The target is alkaline phosphatase from Bacillus.

Target sequence: MANLIRKLRHPKEPQNLSFTATSDSISVKWDAVEGATSYNVYRGADKRLDKNVTDTSYVATGMNPDTKLTINVTAVNEAGESPMSEIVTQTEPASTGE

Starting minibinder sequence: QSWKSALAEFKRRTMRKISSILKKKFGFSSQEVDQVLEEINPEISKIFSILESYFSEMDKKGEGEEAKKIIEKMMKLVFGQ

Backbone model:
Amino acid sequence: MANLIRKLRHPKEPQNLSFTATSDSISVKWDAVEGATSYNVYRGADKRLDKNVTDTSYVATGMNPDTKLTINVTAVNEAGESPMSEIVTQTEPASTGE
Amino acid sequence: QSWKSALAEFKRRTMRKISSILKKKFGFSSQEVDQVLEEINPEISKIFSILESYFSEMDKKGEGEEAKKIIEKMMKLVFGQ
Repeated sequence: MANLIRKLRHPKEPQNLSFTATSDSISVKWDAVEGATSYNVYRGADKRLDKNVTDTSYVATGMNPDTKLTINVTAVNEAGESPMSEIVTQTEPASTGE
Repeated sequence: QSWKSALAEFKRRTMRKISSILKKKFGFSSQEVDQVLEEINPEISKIFSILESYFSEMDKKGEGEEAKKIIEKMMKLVFGQ
């Protein structure tokens, strides 16, 4: 009974997205969504599915300095996939002269 | 379903088509594609916001289904079948 009721409820979109960066990477974090079994991470302004993760974090590496990257995250459970939550990230400048 | 969903799909297919062309015909790396798309996305979004305003006015007149059909026709013309 409890499992059937939970199967009828779509997950909510992830909240409190934040990022940190280096000059060649970004790290995105979000709050865990109740009932989620995993998260889909969509990369780029064309929202390409890049990764399914069970943690509440995502890392992109090998980026150029001072470069933007749009990230969207959804929560997933047996009932389906939540709406997207979006964050625009940016790598740090190459601060060799500072 | 709704004209808003159709328009969002039109924008997404547009961005994905640009991504594909950059990769397949111009040999761009995934990183180069990401950078180009981030630069053009604000301008593409401006165009789609103008379309959204137009179709929102149609919807207010009870022409939401007509708006959806127009958007679907636009996608067929731009992307083919």

All structures and effects on binding described here come from computation, not experiment.

## Mutant 1: D34W and L37F

The D34W, L37F mutant is predicted to bind far less tightly than the incumbent, here the starting design. Binder D34 forms salt bridges with target R43 and R48 and rests against target L69, while L37, also on helix 2, lies against target D46. The mutant cannot be placed reliably. Lost charge pairing and added aromatic bulk are both plausible causes.

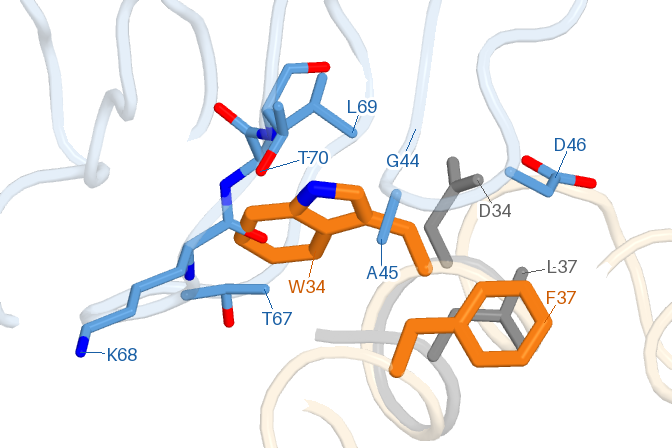
D34W and L37F laid onto the incumbent's pose near target D46 and L69, with old side chains gray, new ones orange and target residues blue. Each close-up shows one of several predicted models, with close polar atoms joined by dashes; the description keeps to bonds found in a majority of the models.

## Mutant 2: D34Y and N41V

The D34Y and N41V changes are expected to hurt binding badly. Tyrosine lacks the charge that pairs D34 with the target's arginines, and valine replaces a helix 2 asparagine that touches target A45. No dependable bound arrangement emerges, and the two effects cannot be separated.

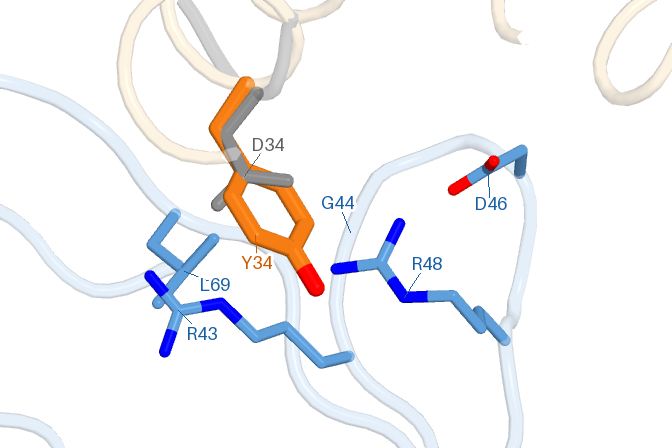
D34Y laid onto the incumbent's pose, beside target R43, R48 and L69.

## Mutant 3: Q31E and D34M

The computed outcome of Q31E with D34M is a strongly destabilized complex. Binder Q31, on helix 2, sits against target M63, but the new residues' contacts are uncertain. Net charge is preserved, which suggests that where the acid sits matters more than the total.

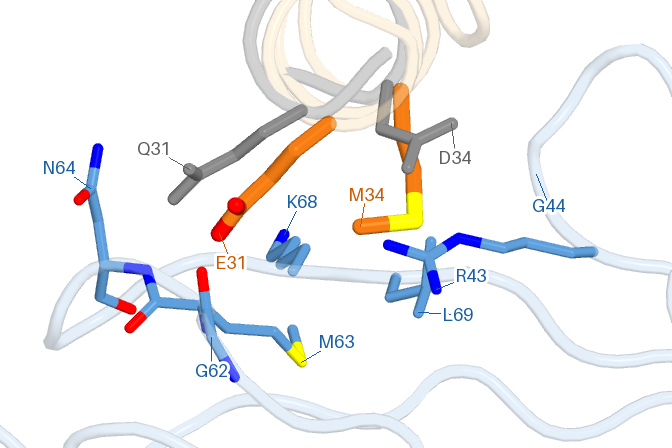
D34M and Q31E overlaid on the incumbent's pose, near target R43, M63 and L69.

## Mutant 4: E38M

Taken alone, E38M is predicted to bind far more weakly than the incumbent. Binder E38, on helix 2, lies along target strand residues K68, L69 and T70 and hydrogen bonds to both the backbone and side chain of T70. Methionine has similar reach but no carboxylate, and the mutant finds no convincing fit. The polar interactions probably anchor this helix.

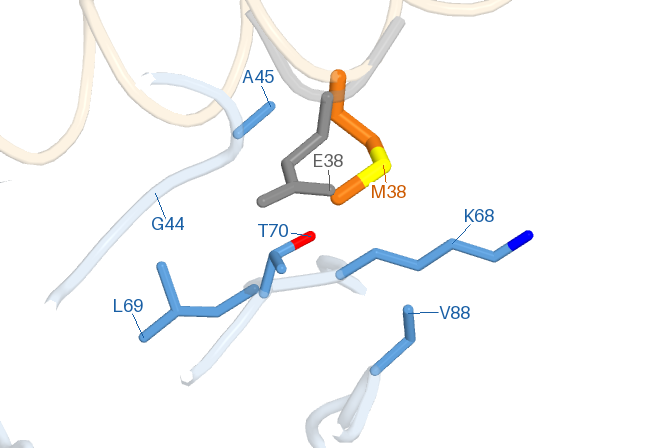
E38M beside target K68, L69 and T70.

## Mutant 5: L37F and E38H

Together, L37F and E38H severely hurt modelled binding and leave the binder's placement unresolved. Histidine can form hydrogen bonds, but its ring probably cannot reproduce those between glutamate and target T70. A bulkier neighbour against target D46 may add to the loss.

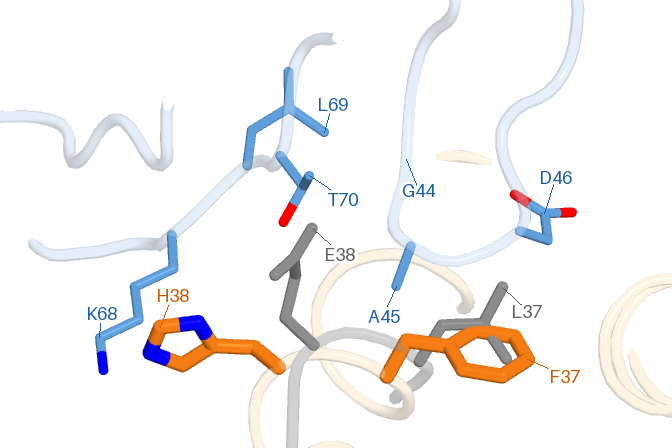
E38H and L37F laid onto the incumbent's pose, near target D46 and T70.

## Mutant 6: S19K

S19K is predicted to destabilize the complex. Binder S19, on helix 1, hydrogen bonds to target D46. Lysine could in principle pair with that acid, but it is much longer and may bring its charge near target R48. Without a trustworthy pose, this explanation remains tentative.

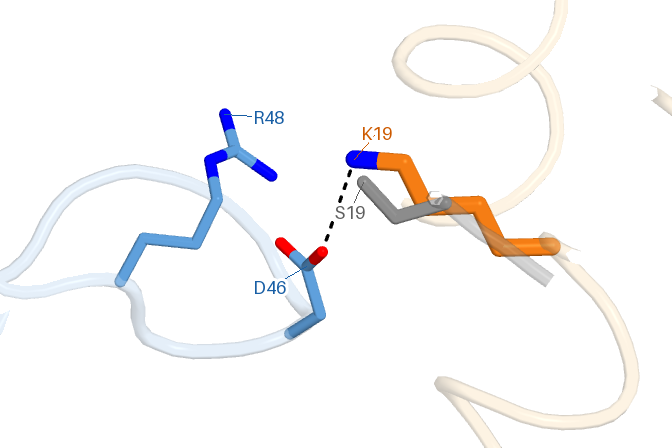
S19K beside target D46 and R48.

## Mutant 7: R16V and N41D

The R16V, N41D mutant is expected to bind less tightly than the incumbent. Binder R16 reaches from helix 1 to hydrogen bond with the backbone of target K47, which a valine side chain cannot do. N41D adds a charge where the binder meets target A45. Either could contribute, and the new contacts are undetermined.

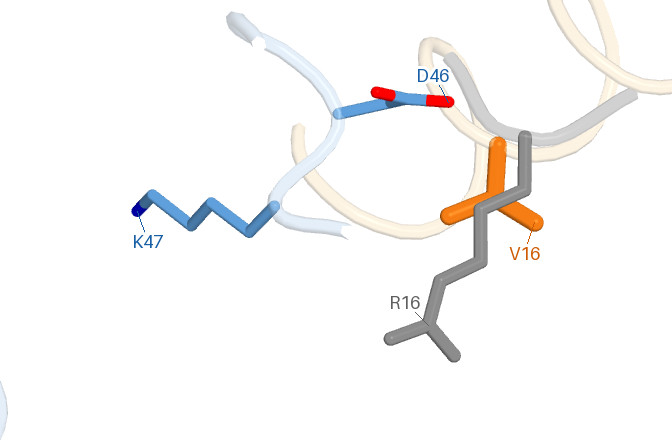
R16V near target D46 and K47.

## Mutant 8: M15I and L37H

The M15I and L37H changes sharply reduce predicted binding. Binder M15, on helix 1, covers target loop residues A45 and D46, and L37 meets D46 from helix 2. The mutant has no well-defined docking position. Branched isoleucine and polar histidine may follow this loop less closely, although neither is tested alone.

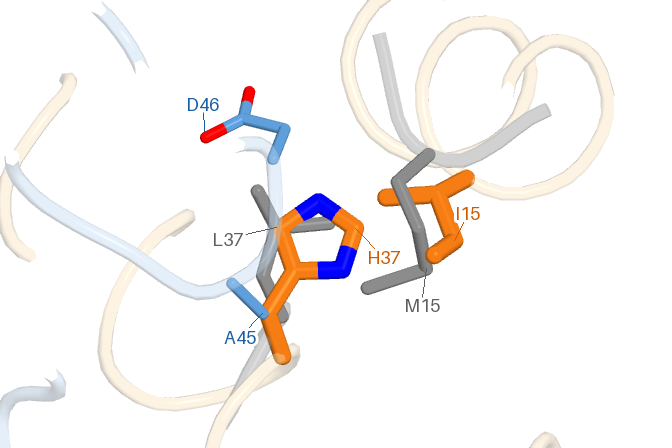
M15I and L37H around target A45 and D46.

## Mutant 9: Q31M

Q31M leaves the computed stability of the complex about unchanged. Methionine rests against target M63 as glutamine does, suggesting that this contact does not need the amide. Elsewhere, binder R16 trades its hydrogen bond to the target K47 backbone for contact with target R48. The mutation is not carried forward.

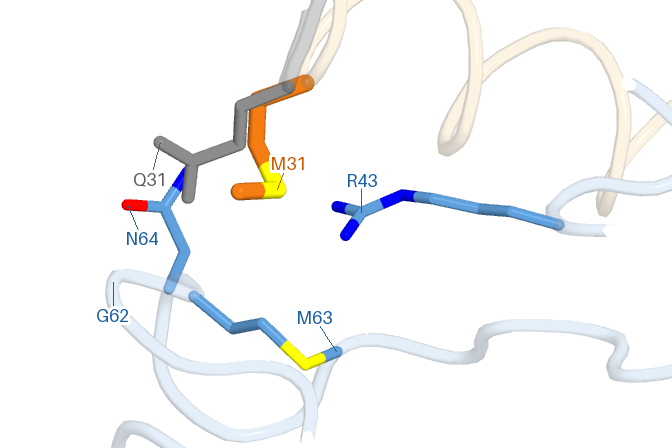
Q31M beside target G62, M63 and N64.

## Mutant 10: M15W and Q31V

With M15W and Q31V, the binder is predicted to hold the target less tightly than the incumbent does. Tryptophan may be too large for methionine's place against target A45 and D46, or valine too short to reach target M63. The modelled complex is too uncertain to decide, and the starting design remains the incumbent.

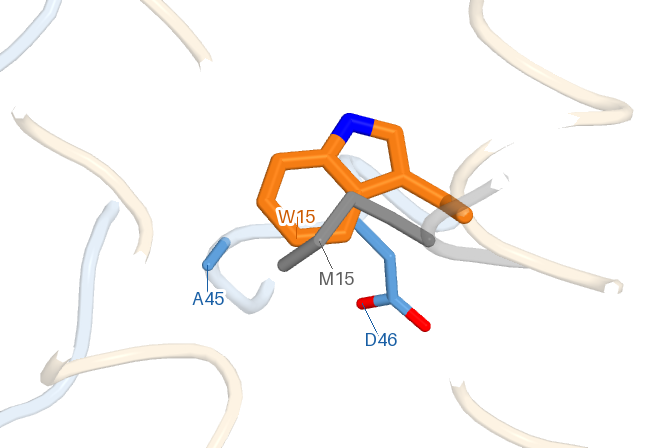
M15W near target A45 and D46.

## Mutant 11: V33A

The V33A change is predicted to help binding, and this mutant becomes the incumbent. Neither valine nor alanine at this helix 2 position contacts the target consistently, but the interface shifts. Binder E38 gains a hydrogen bond to the target A45 backbone, and binder K23 no longer sits near the like charge of target R48.

Against that, binder S19 loses its hydrogen bond to target D46, while binder D34 loses its salt bridge to target R43 and comes close to the negative D46. These mixed changes do not clearly explain the gain. The smaller side chain may let the helices settle differently.

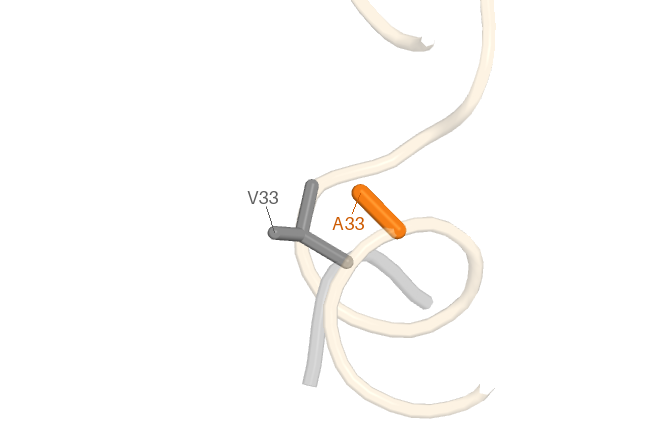
V33A, with no target residue near enough to be drawn.

## Mutant 12: L37E and E38N

The modelled outcome of L37E with E38N is a much less stable complex, with no reliable geometry. L37E puts an acid where leucine meets target D46, inviting repulsion. Asparagine is shorter than glutamate and uncharged, so it may miss the hydrogen bonds to target A45 and T70.

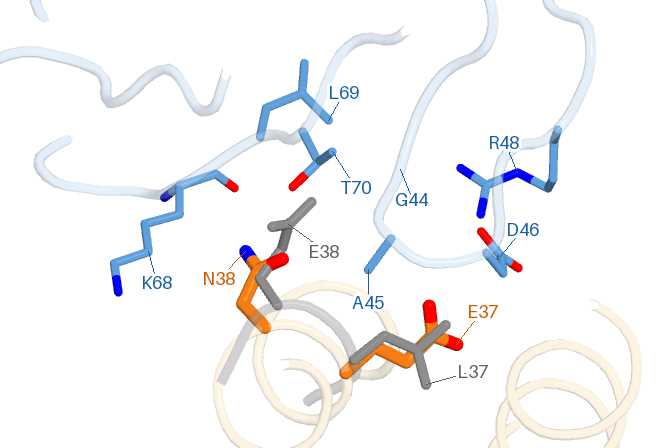
E38N and L37E overlaid on the incumbent's pose, near target A45, D46 and T70.

## Mutant 13: D34E and N41A

The D34E, N41A mutant is expected to bind more tightly than the incumbent, and both mutations are carried forward with V33A. Binder D34 pairs with target R48 but lies close to the like charge of target D46. E34 instead forms a salt bridge with target R43 and nestles against R43 and L69. The extra methylene plausibly positions the same charge better.

Binder A41 only grazes target A45, which asparagine contacts more fully. Elsewhere, binder R16 gains contact with target R48, binder Q31 hydrogen bonds to the target G62 backbone, and binder Q35 meets target T67. The contacts point toward D34E, but neither mutation is isolated.

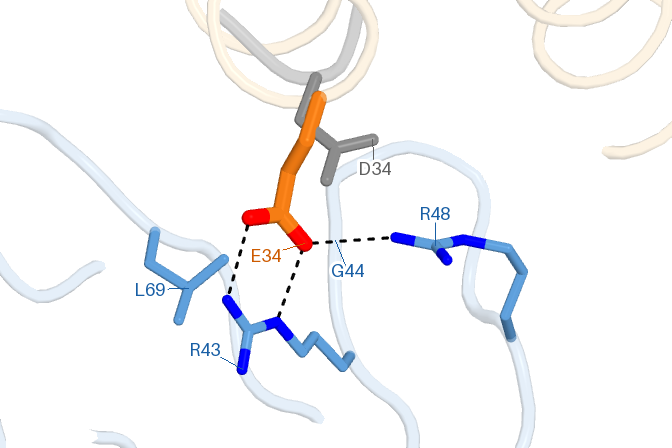
D34E beside target R43, R48 and L69.

## Mutant 14: Q35L and E38L

The Q35L and E38L changes greatly weaken computed binding, and no clear pose remains. Binder Q35 lies against target T67, next to the strand that E38 holds. Leucine offers nonpolar surface but none of E38's hydrogen bonds to target A45 and T70. As with E38M, that loss could suffice, leaving the effect of Q35L unknown.

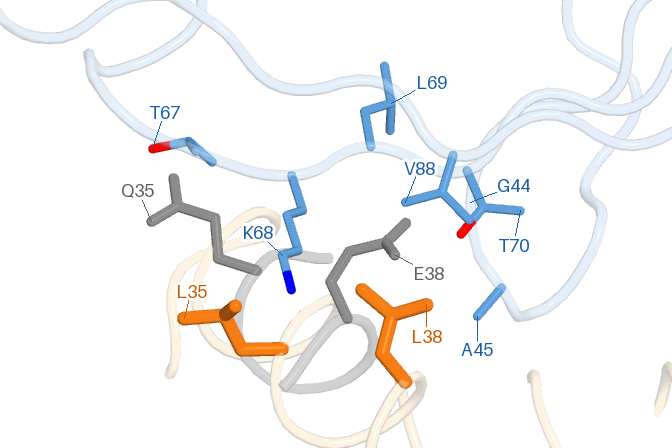
E38L and Q35L near target A45, T67 and T70.

## Mutant 15: M15Y

M15Y is predicted to destabilize the complex. Tyrosine still covers target A45 and D46, but neighbouring binder R16 loses its packing against target D46 and R48. The rigid ring may disturb the arginine's fit in a way that flexible methionine does not.

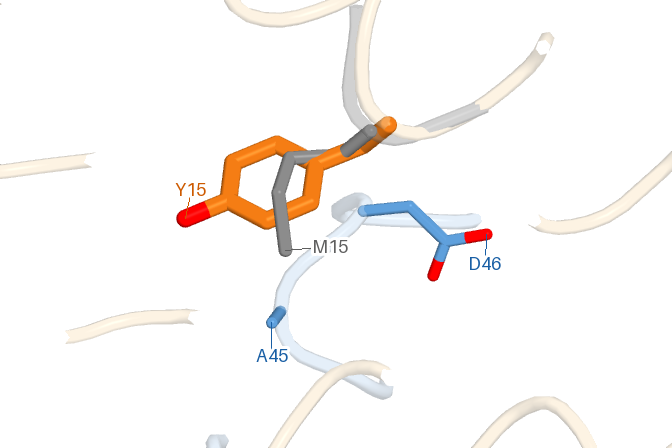
M15Y beside target A45 and D46.

## Mutant 16: R12M and R16V

The R12M, R16V mutant is modelled as binding less tightly than the incumbent. On helix 1, R12 only brushes target D46 and K47, whereas M12 settles against both. Binder Q35 also gains a hydrogen bond to target N64. However, V16 makes no lasting contact, giving up arginine's hydrogen bonds to the target D46 and K47 backbone and its packing against D46 and R48. That loss probably outweighs the gains.

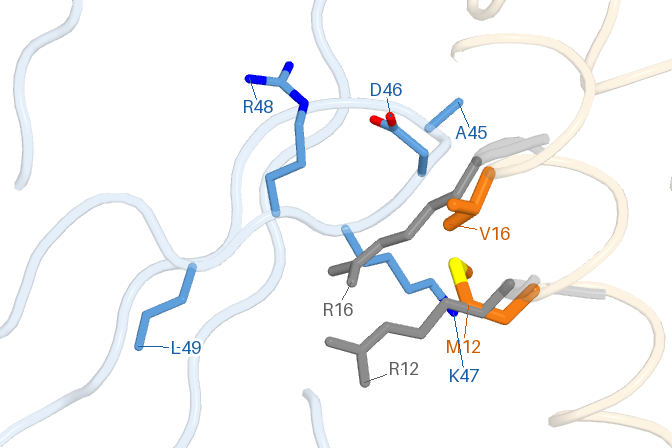
R16V and R12M near target D46, K47 and R48.

## Mutant 17: R12Y and E38K

The R12Y and E38K changes are expected to hurt binding severely, and the mutant's position on the target is unclear. Binder R12 has little contact to lose, so the charge reversal is the likelier cause. Lysine's ammonium group cannot accept hydrogen bonds as glutamate can near target A45 and T70.

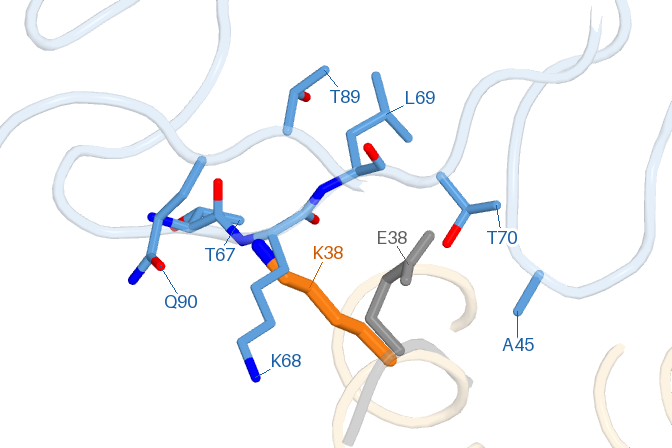
E38K laid onto the incumbent's pose, near target A45, K68 and T70.

## Mutant 18: R12M and A41Y

The predicted outcome of R12M with A41Y is a more stable complex, and both mutations are kept. Where A41 scarcely reaches target A45, Y41 spreads across target A45, T70 and E86 and hydrogen bonds to E86. M12 replaces arginine's glancing contacts with packing against target K47. Binder Q35 gains a hydrogen bond to target N64, while binder R16 loses contact with target R48.

Tyrosine plausibly suits this spot because its ring fills space while its hydroxyl reaches an acid. The gain nevertheless belongs to the pair, since neither mutation is tested alone.

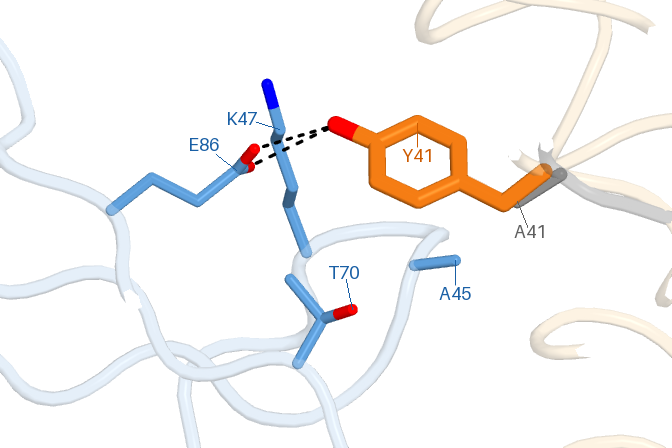
A41Y beside target A45, T70 and E86.

## Mutant 19: R16W and Y41S

The R16W, Y41S mutant is predicted to bind far less tightly than the incumbent. W16 keeps the packing and backbone hydrogen bond at target D46 but loses the bond to target K47. S41 just skims target A45, giving up target T70 and E86. Binder M12 gains contact with target D46, and binder Q35 loses its bond to target N64. Both mutations remove interactions, so they may share responsibility.

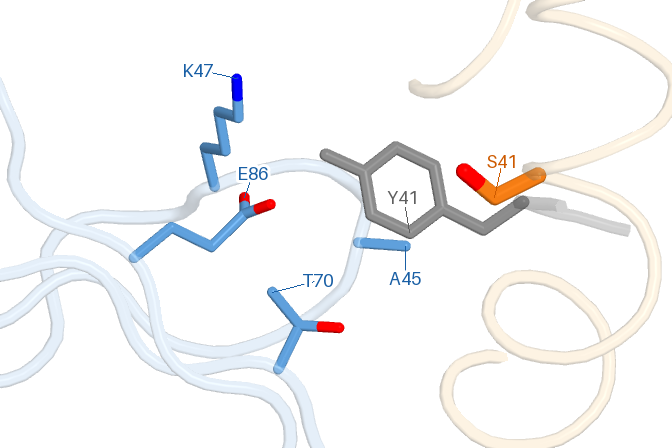
Y41S near target A45, T70 and E86.

## What the predictions favor

The best design is mutant 18, which carries R12M, V33A, D34E and N41Y relative to the start. It is predicted to bind far better than the starting design, with a confidently modelled interface.

Final sequence: QSWKSALAEFKMRTMRKISSILKKKFGFSSQEAEQVLEEIYPEISKIFSILESYFSEMDKKGEGEEAKKIIEKMMKLVFGQ

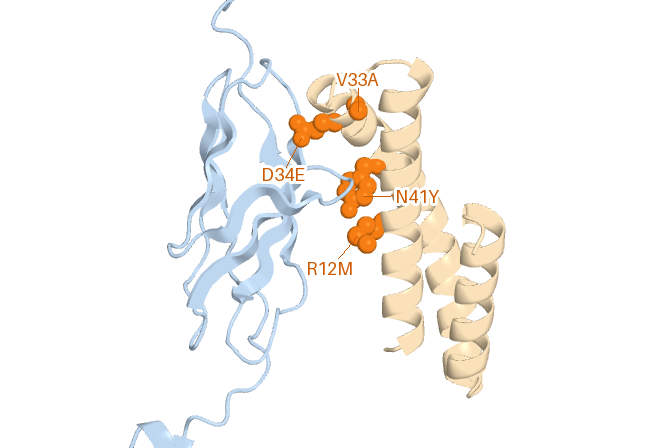
The whole final complex, with the target pale blue, the binder pale orange and side chains that differ from the start as orange spheres.

The predictions favor well-placed acids on binder helix 2. E38 hydrogen bonds to target A45 and T70, and every mutant that replaces it fares far worse, including E38M alone. Position 34 appears to need an acid facing target R43 and R48, and glutamate forms salt bridges with both in the final model. Further along, Y41 extends the interface to target E86, although its support comes from paired mutations.

Around the target's A45 to K47 loop, the models favor binder R16 for hydrogen bonds to the backbone, with nonaromatic, hydrophobic M15 and L37 alongside. M12 adds contact with target K47, but its own benefit is unproven. Binder Q31 and Q35 hydrogen bond to target G62 and N64, and position 31 tolerates methionine in the starting design. Alanine is favored over valine at position 33, so positions without direct contact also deserve attention.

The predictions argue against removing either acid, placing an aromatic ring at position 15, or putting lysine at position 19. Replacing R16 or L37, or shrinking Y41, also looks unfavorable, though those changes appear only in double mutants.